The target was a DUF5615 domain-containing protein.

Target sequence: MRQKIRFCADEHVAKAVVRGLRQRGVDVLTVLEAGMLGAPDEEHVRRARNEGRVIFTQDDDFLRLHAAGVDHRGIVYAPQQTPVSDIIRGLMLIHQVLDAEEMYGQIEFL

Starting nanobody, numbered sequentially along the chain: QVQLQESGGGLVQAGGSLRLSCAASGSVAEFRLIGWYRQAPGKQREFVAISNSVNTHYAGSVKGRFTISRDNAKNTVYLQMNSLEPEDTAVYYCNVQTRRGNYWGQGTQVTVSA

Structure prediction before any mutation:
């Protein structure tokens, strides 16, 4: 059965991104809502993996964790200064085109 | 399955340049994401550059000095490294993603002397 991607967003992701995705029916959990504010990035990855969520981030430390072999259910990375509209468009496209299984262990780059 | 082999590393004086190559067994045109990472002795592997068909991003420490590229005809991914500094000394790893998986090369040593 094909499973839709569910995202986890760190506390620095703009509220407009989270709101825009939710308005379009996408399941997004923030670090604040998960009670993980202030936790190390490794803990965020572990929590997202255990909950079956793809991480959206603009922090390249998550690229380091990927390279170090940390297991994850997928990471979508966008550079700093990527406009909110481009982030929403890119995440909506990924959500439409890929399922959760296809994101396992993968990096997408906006 | 994709196999990757890096080459072009070596010893260079500070301020010098090297071009790393990553020969791929698959079609480079079908790679969703290409990248370079590096690992200095006693440190974690760190991000250097990633690129897809639209955008490219570099680590802050190498921005403006390094350039990632690909040549589809030669099935090769490149990293042009200019203005090298001793802090760039590391083993450099090529990384690619396809829809089927995530693949790494064996690494090539770059040593920058003062």
């Amino acid at each position: 059965m094909r499973q839709k991607i569910r995202f986890c967003a760190d506390e620095h992701v703009a509220k407009a991104v989270v709101r825009g995705l939710r308005q379009r029916g996408v399941d997004v959990l923030t670090v604040l809502e998960a009670g993980m504010l202030g936790a190390p990035d490794e803990e965020h990855v572990r929590r997202a993996r255990n909950e079956g969520r793809v991480i959206f981030t603009q922090d390249d430390d998550f690229l380091r964790l990927h390279a170090a072999g940390v297991d994850h259910r997928g990471i979508v990375y966008a550079p700093q200064q990527t406009p909110v509209s481009d982030i929403i468009r890119g995440l909506m496209l990924i959500h439409q085109v890929l399922d959760a299984e296809e994101m396992y262990g993968q990096i997408e780059f906006l | 399955q994709v196999q990757l082999q890096e080459s072009g590393g070596g010893l260079v004086q500070a301020g010098g340049s090297l071009r790393l190559s990553c020969a791929a067994s698959g079609s480079v045109a079908e790679f969703r994401l290409i990248g370079w990472y590096r690992q200095a002795p006693g440190k974690q592997r760190e991000f250097v550059a990633i690129s897809n068909s639209v955008n490219t991003h570099y680590a802050g420490s190498v921005k403006g000095r390094f350039t990632i590229s690909r040549d589809n005809a030669k099935n090769t991914v490149y990293l042009q490294m200019n203005s090298l500094e001793p802090e760039d000394t590391a083993v450099y790893y090529c990384n690619v993603q396809t829809r089927r998986g995530n693949y790494w090369g064996q690494g090539t040593q770059v040593t920058v002397s003062a």

All structures and binding changes described here were predicted by computer, and none was measured experimentally.

## Step 1: T56I

Thr56, in the binder's CDR2, only grazed target Phe109. With T56I, computed binding stayed about level. The variant could not be placed on the target with confidence, so what the more hydrophobic isoleucine touched remained unknown. The starting design was kept as the current lead.

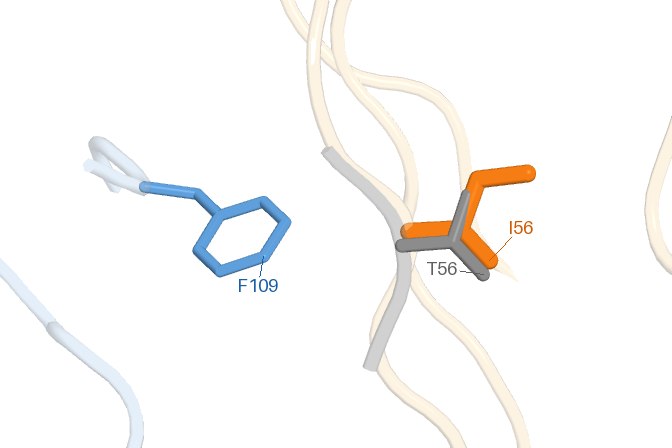
T56I near target Phe109, with the old side chain in gray, the new one in orange and target residues in blue. In every panel, a dashed line is a polar contact in that particular model; some don't hold up in repeat predictions, and the text doesn't count them.

## Step 2: H57F

H57F replaced a CDR2 histidine that hydrogen-bonded to target Tyr77 and lay against Tyr77, Pro79 and Phe109. The modelled interaction got weaker, and the substitution was dropped. No reliable pose emerged, but phenylalanine lacks histidine's ring nitrogens, so the site may have needed polarity as well as a flat ring.

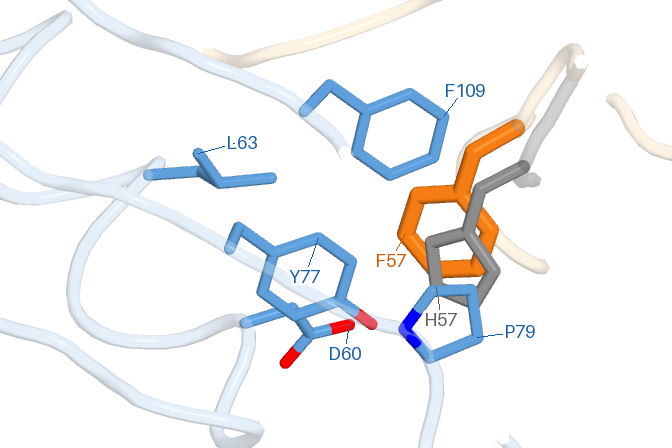
H57F among target Asp60, Leu63, Tyr77, Pro79 and Phe109.

## Step 3: G101R

Gly101 in CDR3 made marginal contact with target Gln106. The calculation was indifferent to G101R, which was not kept. Arg101 hydrogen-bonded to Gln106 through its own backbone, binder Asn102 bonded to the backbone of target Gly105, and binder Trp104 met target His66. These additions brought no evident gain.

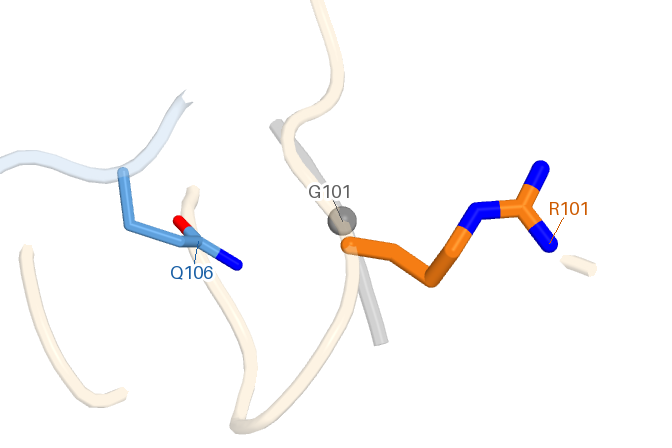
G101R beside target Gln106.

## Step 4: N52Y

N52Y changed a CDR2 asparagine that hydrogen-bonded to the backbone of target Phe109. It was expected to reduce affinity and was discarded. The resulting pose was uncertain, though a bulky tyrosine may have been unable to reproduce the short amide's close approach to the target strand.

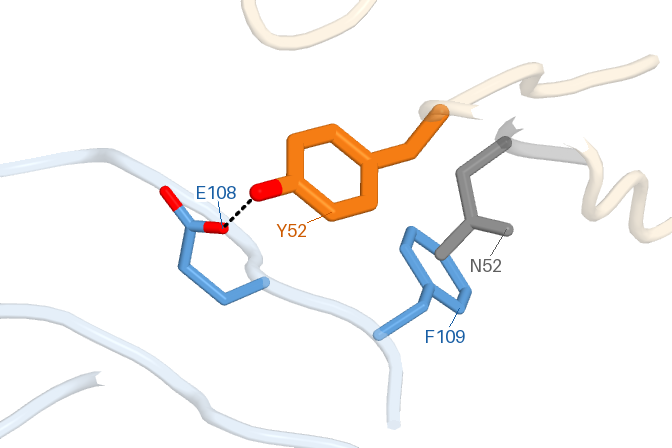
N52Y near target Glu108 and Phe109.

## Step 5: G101A

G101A added a methyl group to the binder glycine that brushed target Gln106. Computed binding hardly moved, and the current lead stood. Ala101 was just as peripheral, while binder Asn102 again bonded to the backbone of target Gly105. Since both alanine and arginine were tolerated, side-chain size seemed unimportant here.

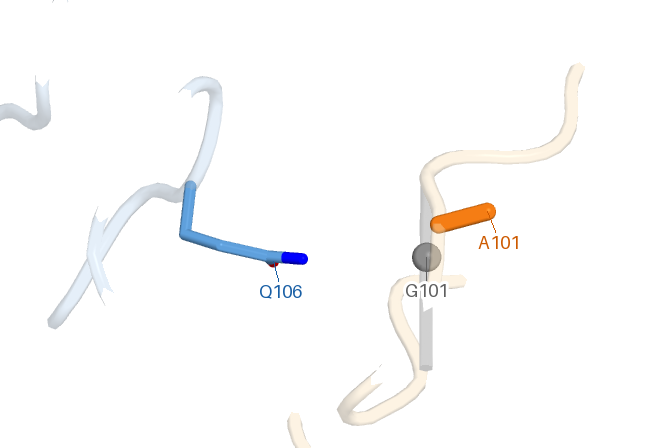
G101A beside target Gln106.

## Step 6: N55S

Asn55 in CDR2 rested on target Phe109 and hydrogen-bonded to the backbone of Leu110. N55S left the modelled interaction essentially unchanged and was not adopted. The shorter serine kept the Phe109 contact without the hydrogen bond, suggesting that this bond contributed little in the starting design.

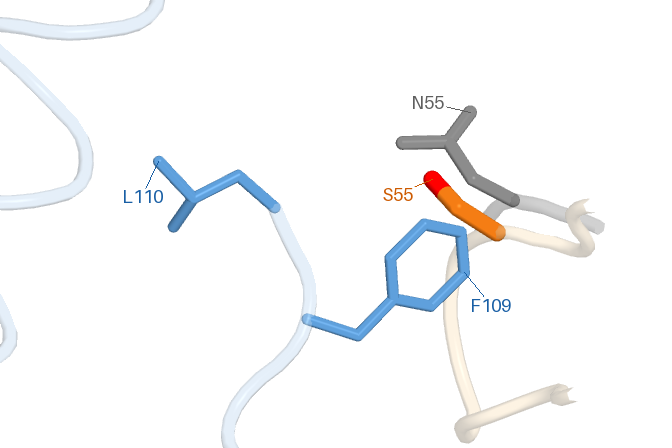
N55S with target Phe109 and Leu110.

## Step 7: L33V

L33V shortened a CDR1 side chain that sat against target Ile107 and Phe109. The modelled interaction got much stronger, and this variant became the current lead.

Val33 leaned on Ile107 alone, while binder Asn52 now packed against Phe109. Binder His57 exchanged its hydrogen bond to target Tyr77 for one to the backbone of Leu110. The smaller side chain may have relieved crowding and let CDR2 settle around the end of the target strand.

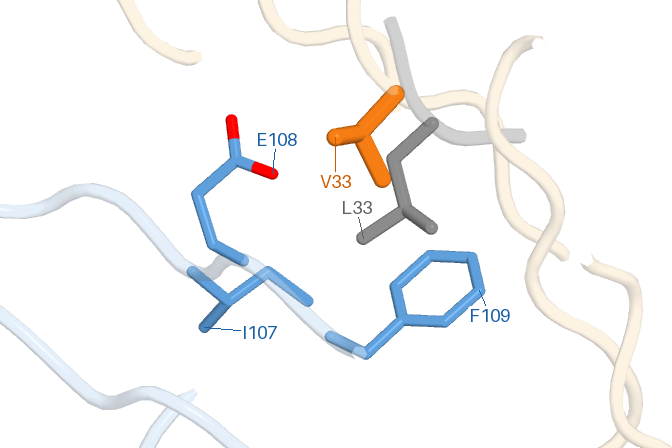
L33V against target Ile107, Glu108 and Phe109.

## Step 8: N55R

In the current lead, binder Asn55 touched target Phe109 and Leu110. The calculation disfavored N55R, and it was set aside. Arg55 kept only the Leu110 contact, and a new hydrogen bond from framework Arg45 to the backbone of target Ala67 did not compensate. In this background, losing the hold on Phe109 may have been the cost.

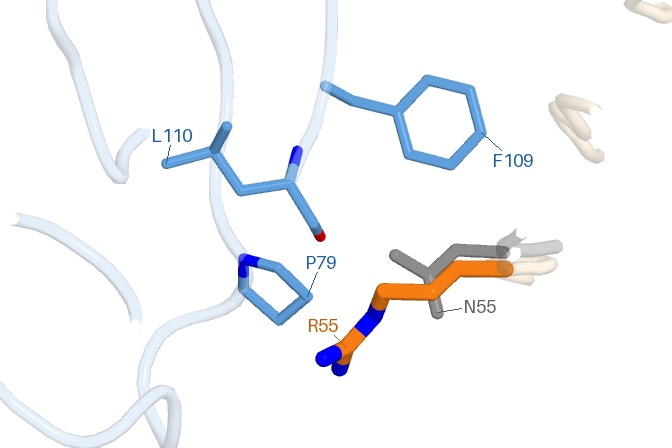
N55R near target Pro79, Phe109 and Leu110.

## Step 9: T56S+T98Y+N102D

T56S+T98Y+N102D altered binder residues that by now made only glancing contacts: Thr56 with target Phe109, Thr98 with Gln106, and Asn102 with His66, Gly105 and Gln106. Computed binding went up, and all three substitutions were carried forward.

Ser56 stayed marginal and Tyr98 found no consistent partner, but Asp102 hydrogen-bonded to His66, a natural partner for a carboxylate. Binder Val33, Phe47 and Ile50 gained packing on target Glu108, Asp60 and Leu63, respectively. Binder Gln44 lost its contact with target Arg64, and binder Asn55 and His57 let go of Leu110. The His66 bond may have helped, but no substitution could be credited individually.

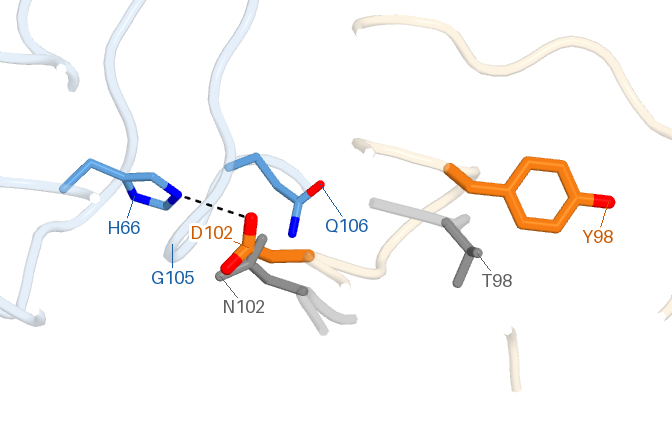
N102D and T98Y, with target His66, Gly105 and Gln106.

## Step 10: N55R

N55R was tried again, with binder Asn55 now touching only target Phe109. This time it was expected to enhance affinity, and it joined the current lead.

Arg55 lay along both Phe109 and Leu110 and hydrogen-bonded to the Leu110 backbone, a combination suited to its long aliphatic stem and polar tip. Here arginine added to the Phe109 contact, whereas in step 8 it had given that contact up. The intervening substitutions, one of them next door, probably changed how it could sit.

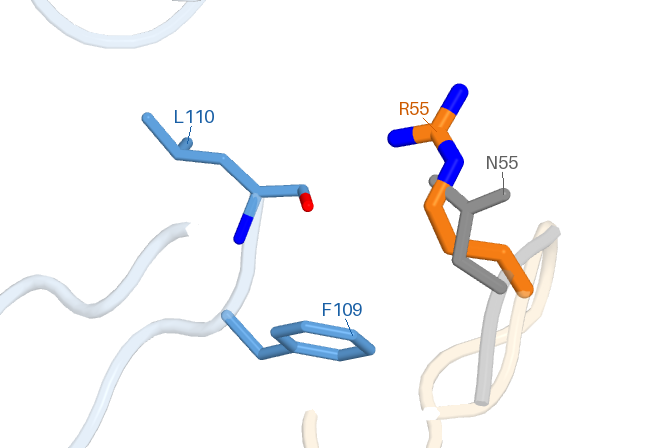
N55R with target Phe109 and Leu110.

## Step 11: Y58D

Tyr58 in CDR2 had no persistent contact with the target. Y58D made no real difference to computed binding and was left out. Asp58 also stayed clear of the target, which probably explained why a new charge was tolerated. Binder Ile50 lost its packing on target Leu63 without apparent penalty.

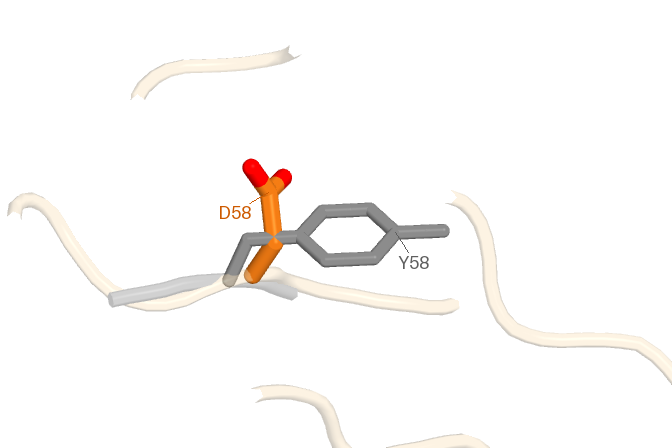
Y58D, with no target residue close enough to draw.

## Step 12: A29S

A29S put a hydroxyl on a CDR1 residue that lay outside the interface. Predicted affinity was much the same, so alanine stayed. Ser29 found no lasting partner on the target either.

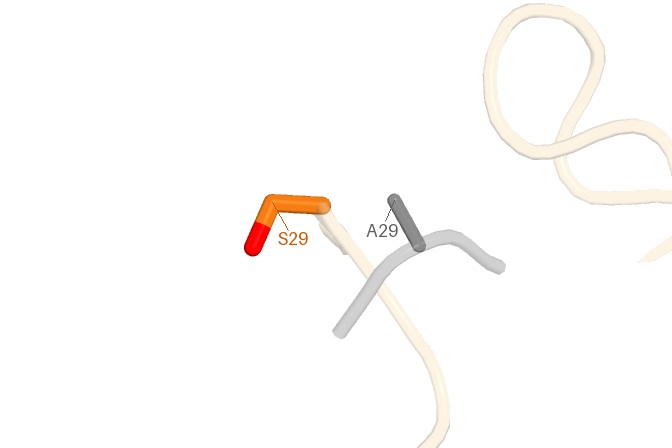
A29S, with the old binder overlaid on the new pose and no target residue near enough to show.

## Step 13: V33L+R55N+S56T

V33L+R55N+S56T restored three starting residues. Binder Val33 had been against target Glu108 and Phe109, Arg55 had engaged Phe109 and Leu110, and Ser56 had skimmed Phe109. Computed binding went down sharply, and the current lead was retained.

Leu33 contacted Ile107 and Phe109, Asn55 kept Phe109 but lost all contact with Leu110, and Thr56 remained peripheral. The decline was consistent with undoing steps 7 and 10, although the share of each substitution was unresolved.

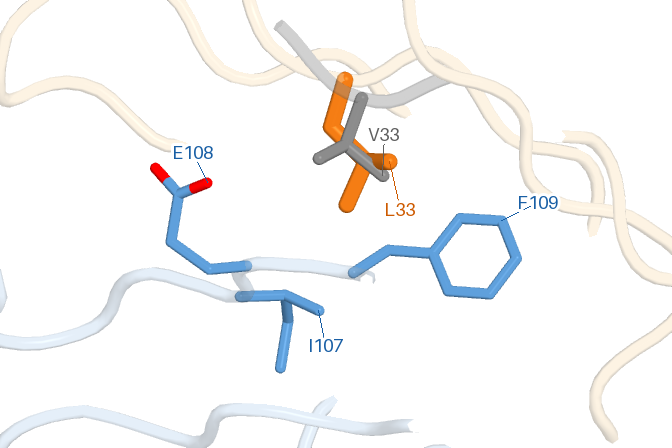
V33L against target Ile107, Glu108 and Phe109.

## Step 14: I34V

I34V trimmed a CDR1 residue that did not regularly touch the target. The calculation neither favored nor disfavored it, and it was not taken up. Val34 likewise stayed out of contact, so the trimming that mattered at neighboring position 33 probably had nothing to relieve here.

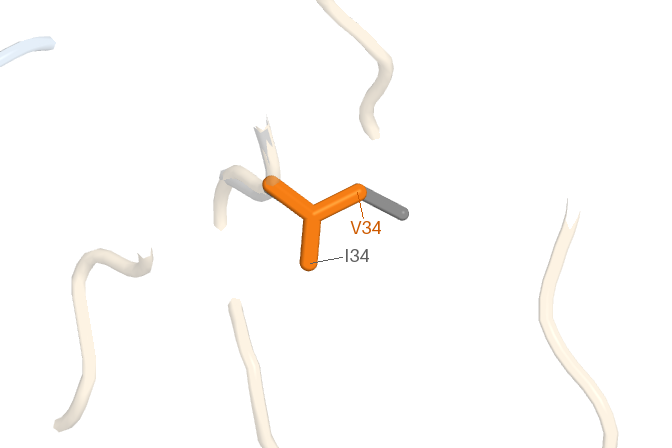
I34V, with no target residue within drawing range.

## Step 15: I50R+Y98H+R100K

I50R+Y98H+R100K spanned CDR2 and CDR3. Binder Ile50 had packed against target Leu63 and Phe109, and Tyr98 had no stable partner. Binder Arg100 had rested on target Glu102 and used its own backbone to hydrogen-bond to Gln106. The modelled interaction got far weaker, and the set was rejected.

No dependable pose was obtained. A charged arginine between hydrophobic Leu63 and Phe109 was a plausible cause, but the other substitutions could not be ruled out.

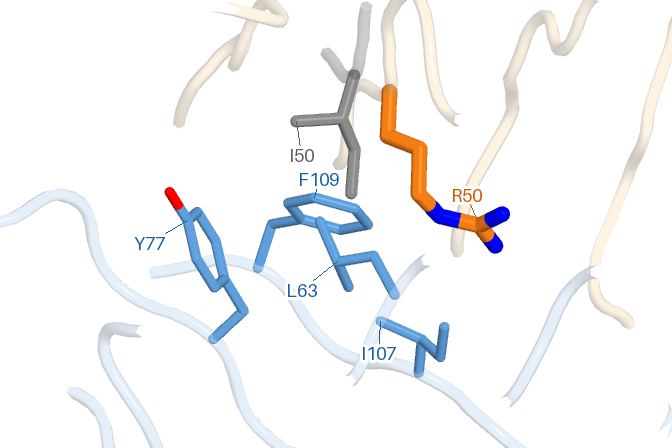
I50R among target Leu63, Tyr77, Ile107 and Phe109.

## Step 16: S51E

Ser51 in CDR2 lay at the fringe of target Phe109. S51E was expected to reduce affinity and was not kept. Glu51 came no closer to engaging Phe109, and binder Arg55 lost its hydrogen bond to the backbone of target Leu110. The larger, charged side chain may have disturbed the loop that positioned Arg55.

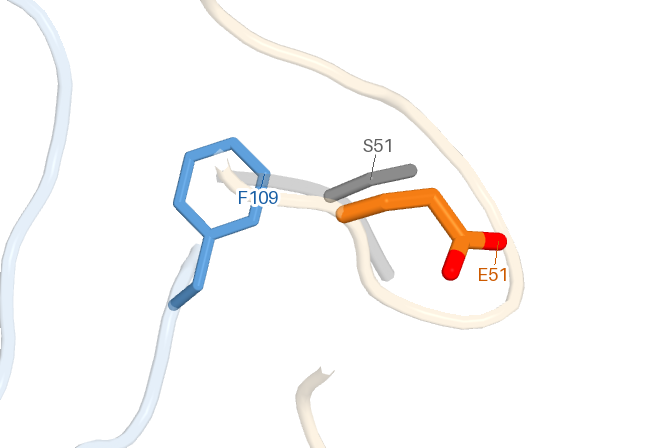
S51E near target Phe109.

## The resulting design

The best design overall came from step 10 and carried L33V+N55R+T56S+T98Y+N102D. Its computed binding was far stronger than that of the starting nanobody, and its interface was predicted with confidence.

Final sequence: QVQLQESGGGLVQAGGSLRLSCAASGSVAEFRVIGWYRQAPGKQREFVAISNSVRSHYAGSVKGRFTISRDNAKNTVYLQMNSLEPEDTAVYYCNVQYRRGDYWGQGTQVTVSA

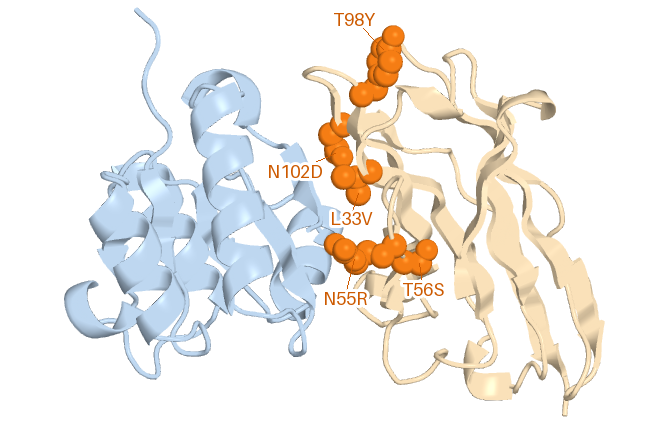
The whole final complex, with the target in pale blue, the binder in pale orange and side chains that differ from the start as orange spheres.

## What the target wanted

The predictions favored a binder fitted closely around the target's Gln106 to Leu110 stretch, especially Phe109. The clearest preference was for compact, hydrophobic valine over leucine at binder position 33. Around Phe109, the favored design also had hydrophobic Ile50, a short amide at Asn52 for backbone bonding, and a polar ring at His57 that bonded to target Tyr77. Arginine at position 55 bridged Phe109 and Leu110, but was favored only after the step 9 substitutions.

Further along, binder Arg32 formed a salt bridge with target Glu108, Gln97 bonded to the backbone of target Ile107, and Arg100 and Asp102 met target Glu102 and His66, respectively. Framework Tyr37, Gln44, Arg45, Phe47 and Trp104 covered the target's helical patch from Asp60 to Ala67. None of these residues was varied alone, so their importance was inferred from contacts.

The calculation argued against binder Leu33, Glu51, Tyr52 and Phe57, and less certainly against a charge at position 50. The single substitutions tried at binder positions 29, 34, 56, 58 and 101 offered no predicted benefit.